# Fitting a nanobody to the helical face of an acyl carrier protein

The nanobody covers a mostly helical surface on an acyl carrier protein from unclassified Lachnospiraceae, where exposed hydrophobic side chains lie between charged ones. Every structure and binding effect here comes from computation, not experiment.

Target: MEEEILRQIIAEVMKVDPREIDEDTTLIEDLGADSLDIMRIIINIEERFSLKLPGNAVNELLTPADAIKMIKKVKKA

Starting nanobody: DVQLVESGGGLVQPGGSLRLSCAASGRNFSIIVVGWFRQAPGKEREFVVAIYGDGSTKDAVSLEGRFTISRDNAKNTVYLQINSLRPEDTAVYYCASTDLVRDPYTGRTSLSLYWGQGTLVTVSS

This is the structural model for those sequences.
């Protein structure tokens, strides 16, 4: 559910097949994301999950699993 | 901490031009990515153009080169020049900055994302 939405977001920004992304795929090393790509991924997360992140609350976004933990943490706050 | 303030928005006629500014405090723009995004009424926020620390730029293909980004490191300010304005360019324009930092001691990567408050551009006759 959240995982599927997140996979689509990453695939759209990185222009890759969503099937190439699993929970341990690294955004930087495996997909080659740069700072702009990560910024765009975060923005899409905020919009699709209807949440607002503090400007410096994002600590680390290395894999889809990391992003899911962040999303669930913010939703419970 | 980084604080971003956009300015330069306003009401313009179709075909006109406008220059938006994004002034930063608390951090030097010269090593980070700064991007412009916009959100039109009833639509999702979309990417417009960005400038990297090395001066290279990336823009959204659909904008047909009408948007030019530049940076003045002495003023810690990024500019967005918008030419040949069209009614569909009406939106709130946001600048955003991210800092992707790898801690050399632990090897961990951290990211900080900062947004400005936005500046309204209205294109109508």
């Amino acid at each position: 559910m959240e995982e599927e939405i997140l996979r689509q977001i990453i695939a759209e920004v990185m222009k890759v097949d969503p099937r190439e992304i699993d929970e341990d795929t690294t955004l930087i090393e495996d997909l080659g994301a740069d700072s702009l790509d990560i910024m765009r991924i975060i923005i899409n997360i905020e919009e699709r999950f209807s949440l607002k992140l503090p400007g410096n609350a994002v600590n680390e976004l290395l894999t889809p699993a990391d992003a899911i933990k962040m999303i669930k943490k913010v939703k419970k706050a | 901490d980084v604080q971003l303030v956009e300015s330069g928005g306003g009401l313009v006629q179709p075909g006109g031009s406008l220059r938006l500014s994004c002034a930063a405090s608390g951090r030097n723009f010269s090593i980070i990515v700064v991007g412009w995004f916009r959100q039109a009424p009833g639509k999702e926020r979309e990417f417009v153009v960005a400038i990297y620390g090395d001066g290279s730029t990336k823009d959204a293909v659909s904008l047909e080169g009408r948007f030019t980004i530049s940076r003045d490191n002495a003023k810690n300010t990024v500019y967005l020049q918008i030419n040949s304005l069209r009614p569909e360019d009406t939106a709130v324009y946001y600048c955003a900055s991210t800092d992707l930092v790898r801690d050399p001691y632990t090897g961990r990567t951290s990211l900080s994302l900062y947004w400005g408050q936005g500046t309204l551009v209205t294109v109508s006759s």

Numbering runs sequentially along each chain, without an antibody scheme. The binder's CDR2 meets target D34 and L36, its framework aromatics cover target L36, M39, R40 and I43, and CDR3 reaches from target S35 to V58. Substitutions are always in the binder, and each candidate is built on the working design, meaning the best so far.

## CDR3 along the hydrophobic patch

Our model suggests that T109→S + L111→Y + L113→D hinders recognition of the target. Binder L111 originally rests on target I38, I42 and V58, and binder L113 on target M39 and I42. The candidate cannot be placed reliably, but burying aspartate on that greasy surface is a plausible cost.

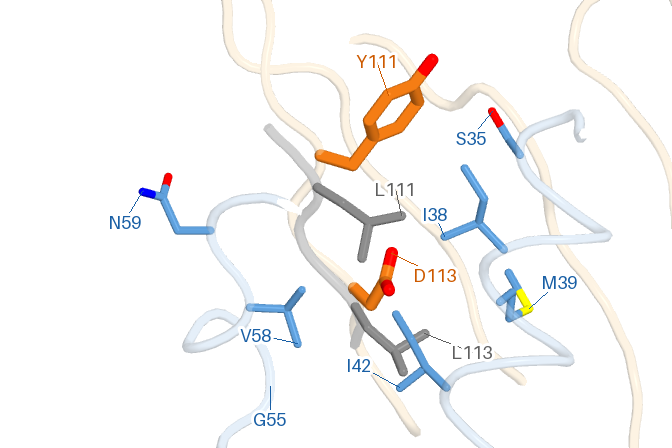
L111→Y and L113→D are laid onto the earlier pose near target M39, I42 and V58, with old side chains gray, new ones orange and target residues blue. Here and below, any dashes link polar atoms that lie close in one sampled model; a bond that most other predictions lack is treated as absent in the text.

In the T109→Q + S110→L + L111→Y variant, predicted recognition is about equal to that of the working design, which stays. The tyrosine keeps target V58 but trades I38 and I42 for S35, while the new leucine settles against target N59. These gains and losses may cancel.

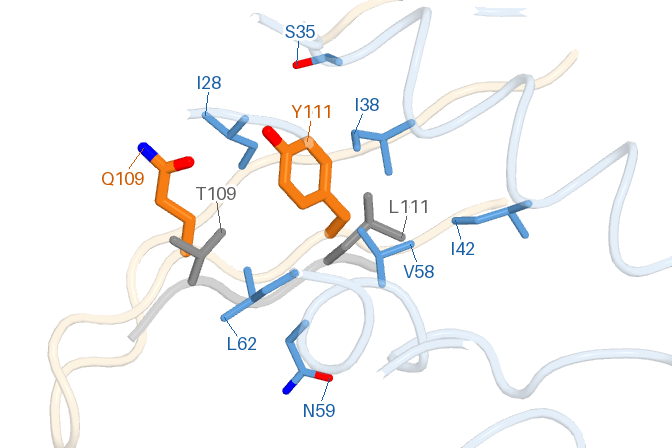
L111→Y and T109→Q are shown with target S35, I38, V58 and N59.

## CDR2's edge and the base of CDR3

The K58→H + S112→T + L113→R variant, modelled with the target, seems a weaker binder. Binder K58 lies on target L36, close to the like charge of target R40. Easing that repulsion might help, but arginine at binder 113 brings charge to a hydrophobic site. No dependable pose emerges to separate these effects.

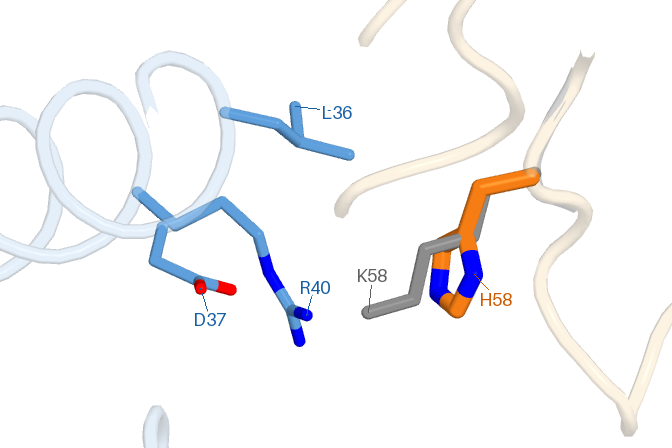
K58→H is overlaid on the earlier pose beside target L36, D37 and R40.

The complex bearing K58→I + S97→F + Y114→I is predicted to be far looser, and its geometry is uncertain. Binder S97 only grazes target M39, and binder Y114 has no lasting target contact. Phenylalanine may crowd the site, or the substitutions may disturb the base of CDR3.

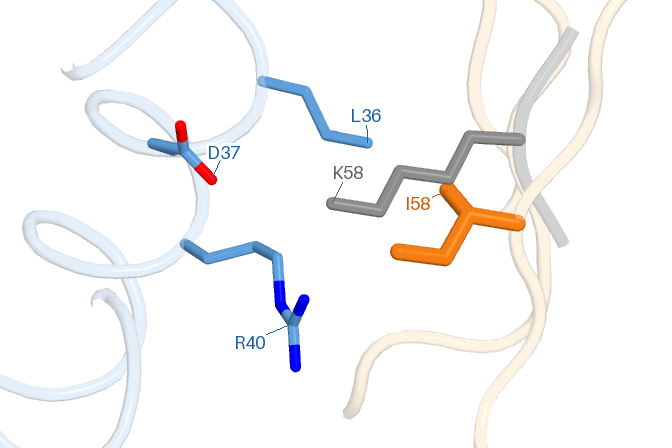
K58→I is shown beside target L36, D37 and R40.

## Around target S35 and M39

Our model suggests that V33→F + Y52→I + L113→T impairs recognition. Binder V33 touches target S35, while binder Y52 hydrogen-bonds to target D34 and leans on target L36. The new arrangement is unresolved, though isoleucine cannot supply that bond, and threonine offers target M39 and I42 less nonpolar surface.

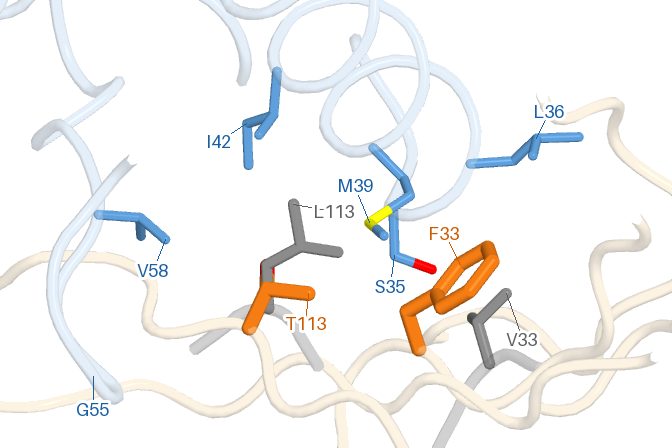
L113→T and V33→F appear with target S35, L36, M39 and I42.

With V33→E + S97→D + L100→V, computed recognition is much poorer, and no convincing pose forms. Two acids arrive near target S35 and M39, where shedding their water could be costly. The shorter valine may also lose binder L100's hold on target S35 and I38.

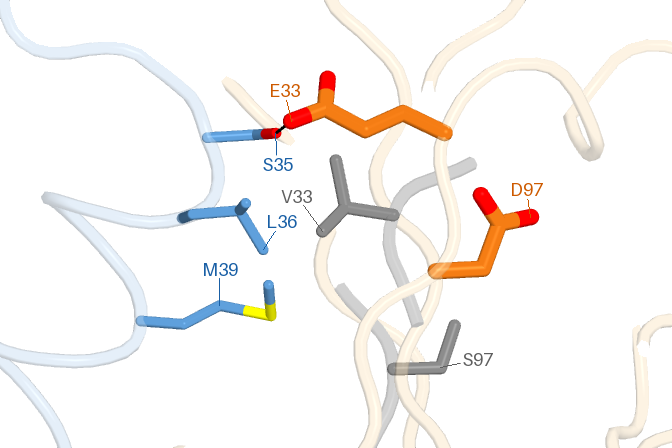
V33→E and S97→D appear with target S35, L36 and M39.

The modelled A96→S + T98→S + L111→I variant seems no different as a binder, so it is not kept. Binder 98 retains target M39 but loses S35. Binder 111 gives up target I42 and gains a backbone hydrogen bond with target N59, apparently an even exchange overall.

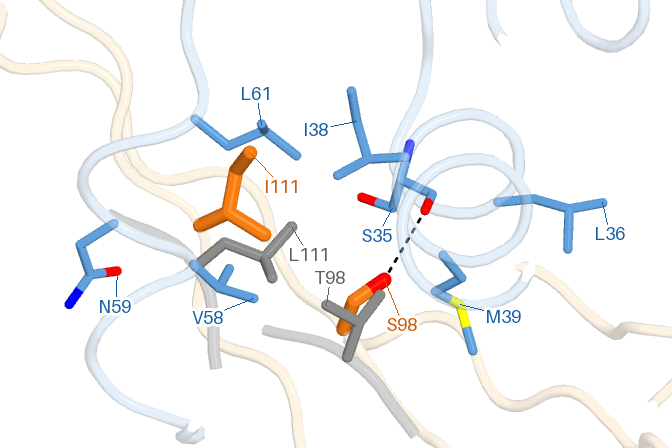
L111→I and T98→S are shown among target S35, M39, V58 and N59.

The complex bearing V33→L + T98→I + L100→N is predicted to be far tighter, and this becomes the working design. Binder L33 reaches beyond target S35 to L36 and M39, and binder I98 adds target V58 to its S35 and M39 contacts. The asparagine makes no steady contact. Elsewhere, binder R45 gains packing on target I43 and a salt bridge to target E47, while binder R108 loses its bridge to target E60. Fuller hydrophobic coverage may explain the gain, but no substitution is isolated.

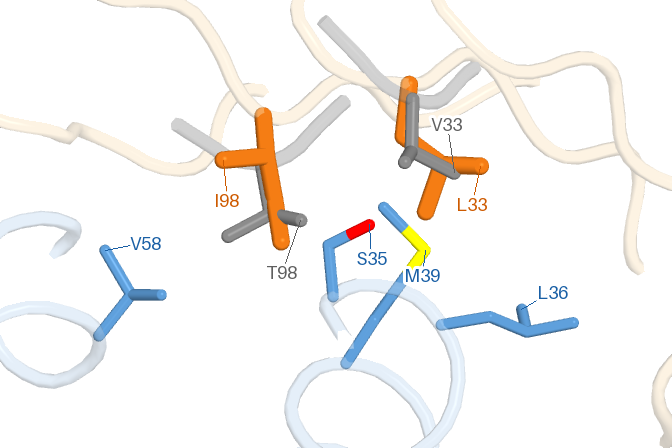
V33→L and T98→I are shown with target S35, L36, M39 and V58.

## CDR3 and the target's G55–N59 stretch

Our model suggests that Y52→F + L111→Y + S112→A severely hinders recognition. The new tyrosine touches more of the target, adding I28, S35 and I38. However, binder 52 loses its hydroxyl and its hydrogen bond to target D34, and binder L113 stops packing against target G55. Extra contact apparently does not compensate.

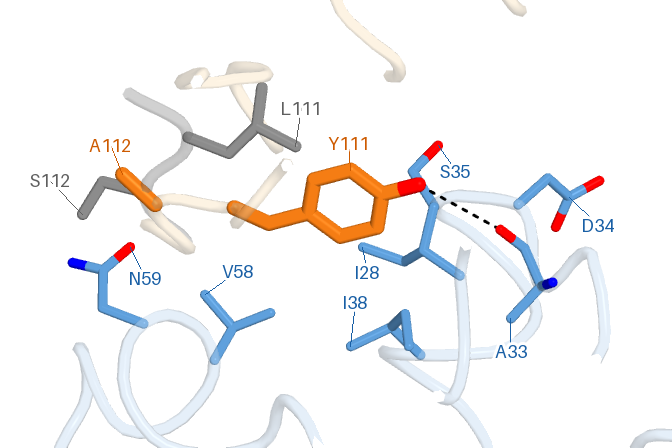
L111→Y and S112→A appear near target I38, V58 and N59, with the old binder laid onto the new pose.

In the L33→K + S112→A + L113→S variant, predicted recognition is far poorer, with no trustworthy placement. Both replaced leucines touch target M39, and binder L113 also covers target I42 and shares a backbone hydrogen bond with target G55. A charged lysine and a small serine probably suit this nonpolar patch badly.

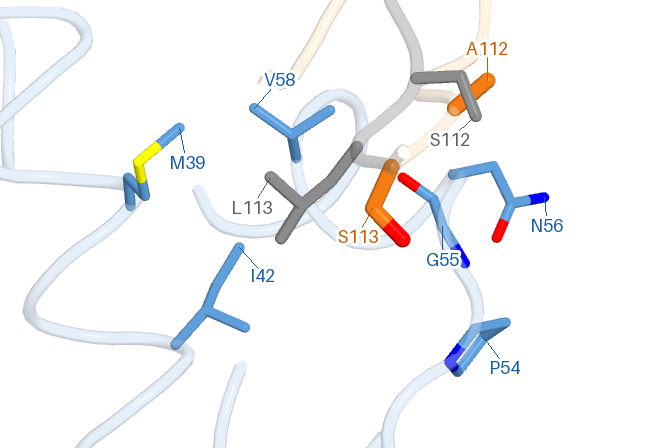
L113→S and S112→A are overlaid on the earlier pose near target M39, I42 and G55.

The L33→V + D99→L + V101→I variant is modelled as a stronger binder and becomes the working design. Restoring valine leaves binder 33 touching only target S35, and neither binder 99 nor 101 makes steady target contact before or after. The contacts do not explain the gain, though removing aspartate might favor a better loop shape.

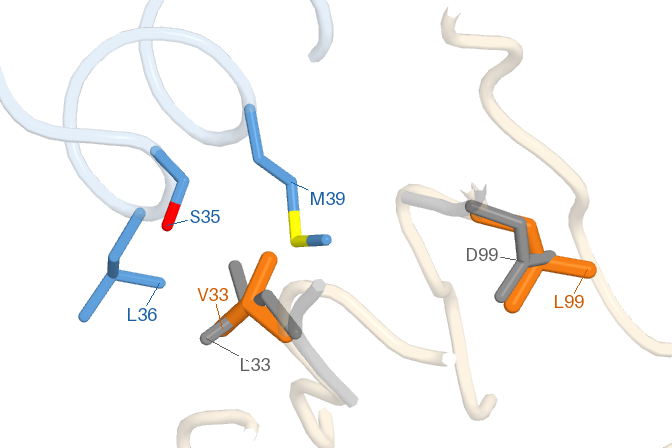
L33→V and D99→L are shown with target S35, L36 and M39.

The complex bearing S97→T + L111→R + L113→F is expected to be looser. Threonine still only brushes target M39, arginine preserves the contacts with target V58 and N59, and phenylalanine adds packing on target I43 and G55. No lost contact explains this, although charge beside the target's valine or the ring's bulk could carry a cost.

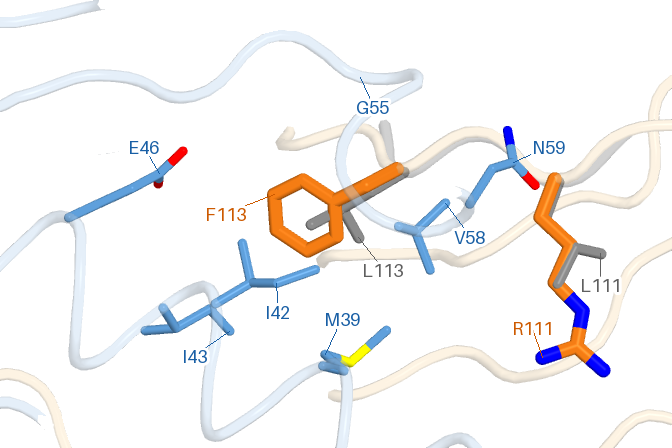
L113→F and L111→R appear with target M39, I42, I43, V58 and N59.

## The loops around target D34, L36 and M39

Our model suggests that G35→R + A50→Y + I98→V greatly weakens recognition. Binder G35 and A50 are tiny residues next to target M39 and L36, respectively, so large replacements may hold the surfaces apart. Valine also trims a side chain resting on target S35 and M39. Without a reliable pose, these remain inferences.

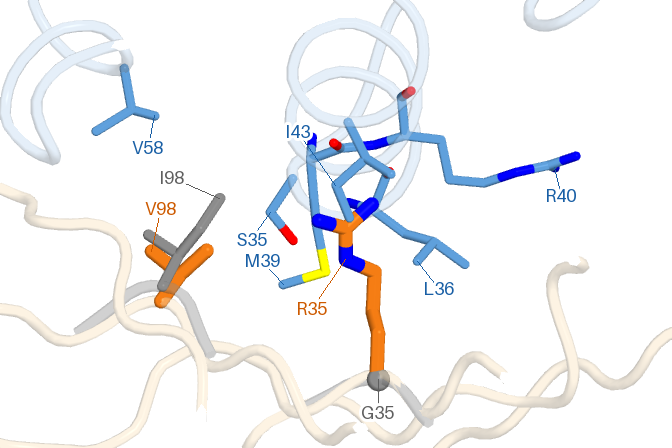
I98→V and G35→R are laid onto the earlier pose by target S35, L36 and M39.

With G35→L + Y52→F + L113→F, computed recognition is much poorer. The new leucine reaches target L36 and M39, but binder F37 loses target M39 and R40, and binder A50 loses target L36, suggesting that added bulk displaces existing packing. The hydrogen bond to target D34 also disappears, while binder F113 spreads onto target L53, P54 and V58.

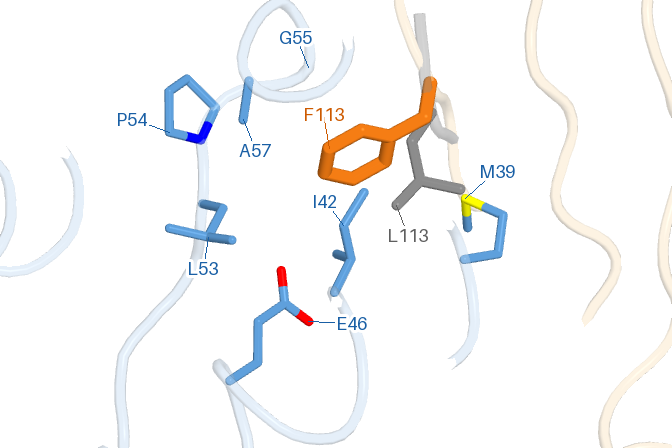
L113→F is shown among target M39, I42, L53, P54 and G55.

The modelled Y52→N + K58→E + L113→F variant seems a weaker binder. Glutamate turns the repulsion with target R40 into a salt bridge, but sits near the like charge of target D34. Asparagine loses the tyrosine's contacts with target D34 and L36, which may outweigh both that bridge and phenylalanine's added contact with target I43.

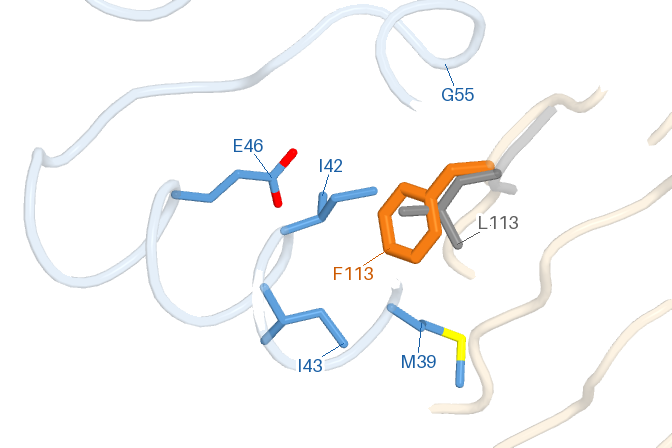
L113→F appears with target M39, I42, I43, E46 and G55.

The complex bearing G35→M + Y52→I + S97→T is predicted to be far looser and has no well-defined pose. Methionine may crowd the space beside target M39, while isoleucine removes the hydroxyl that bonds to target D34.

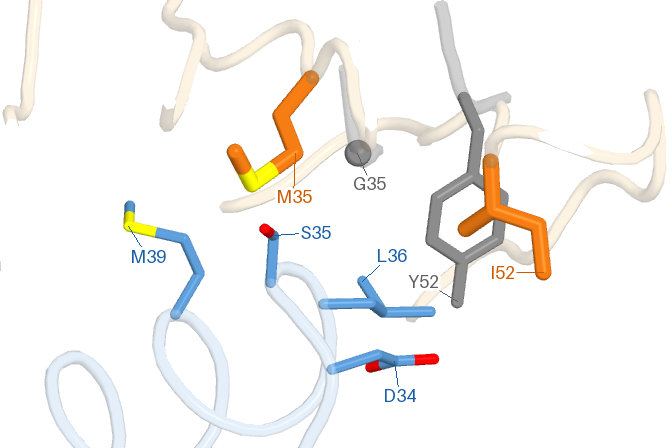
Y52→I and G35→M are shown with target D34, S35, L36 and M39.

Our model suggests that K58→W + I98→Y + L111→N sharply reduces recognition. Tryptophan keeps the contact with target L36, but tyrosine exchanges target M39 for V58. Asparagine retains the backbone hydrogen bond with target N59 while losing the leucine's packing on V58. Poorer hydrophobic fit is a reasonable explanation.

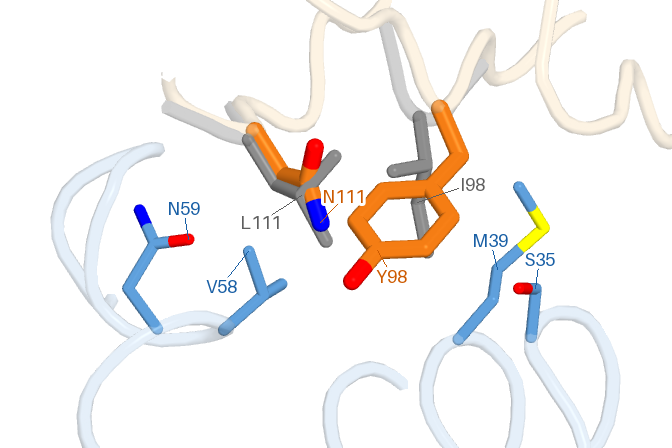
L111→N and I98→Y appear with target S35, M39, V58 and N59.

## What this surface wants

The best design overall carries T98→I + D99→L + L100→N + V101→I relative to the start. It is predicted to bind far better, with moderate confidence in the modelled interface.

Final nanobody: DVQLVESGGGLVQPGGSLRLSCAASGRNFSIIVVGWFRQAPGKEREFVVAIYGDGSTKDAVSLEGRFTISRDNAKNTVYLQINSLRPEDTAVYYCASILNIRDPYTGRTSLSLYWGQGTLVTVSS

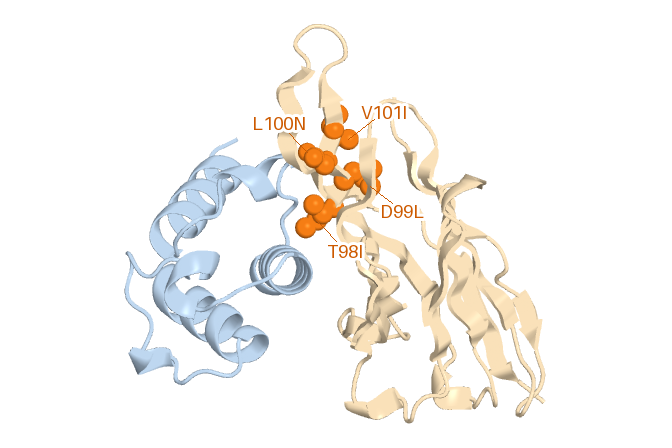
The final complex shows the target in pale blue and the binder in pale orange, with side chains that differ from the start as orange spheres.

The predictions favor medium-sized aliphatic side chains over the hydrophobic patch: binder I98 on target S35 and M39, L113 on target M39 and I42, and L111 on target V58. Those leucines also make backbone hydrogen bonds with target G55 and N59, respectively. Binder V33 covers target S35, and framework F37, F47 and W115, never varied, complete the packing. At the rim, the favored design keeps binder Y52 bonded to target D34 and binder R45 paired with target E47.

Candidates fare worse in the predictions when they enlarge binder G35 or A50, replace binder Y52, K58, S97 or L113, or put charge at binder 33. Because substitutions always come in groups, these are patterns and not proven single-residue effects. They favor keeping the center small and nonpolar and preserving the polar anchors, since extra contacts from bulky rings do not by themselves bring stronger predicted binding.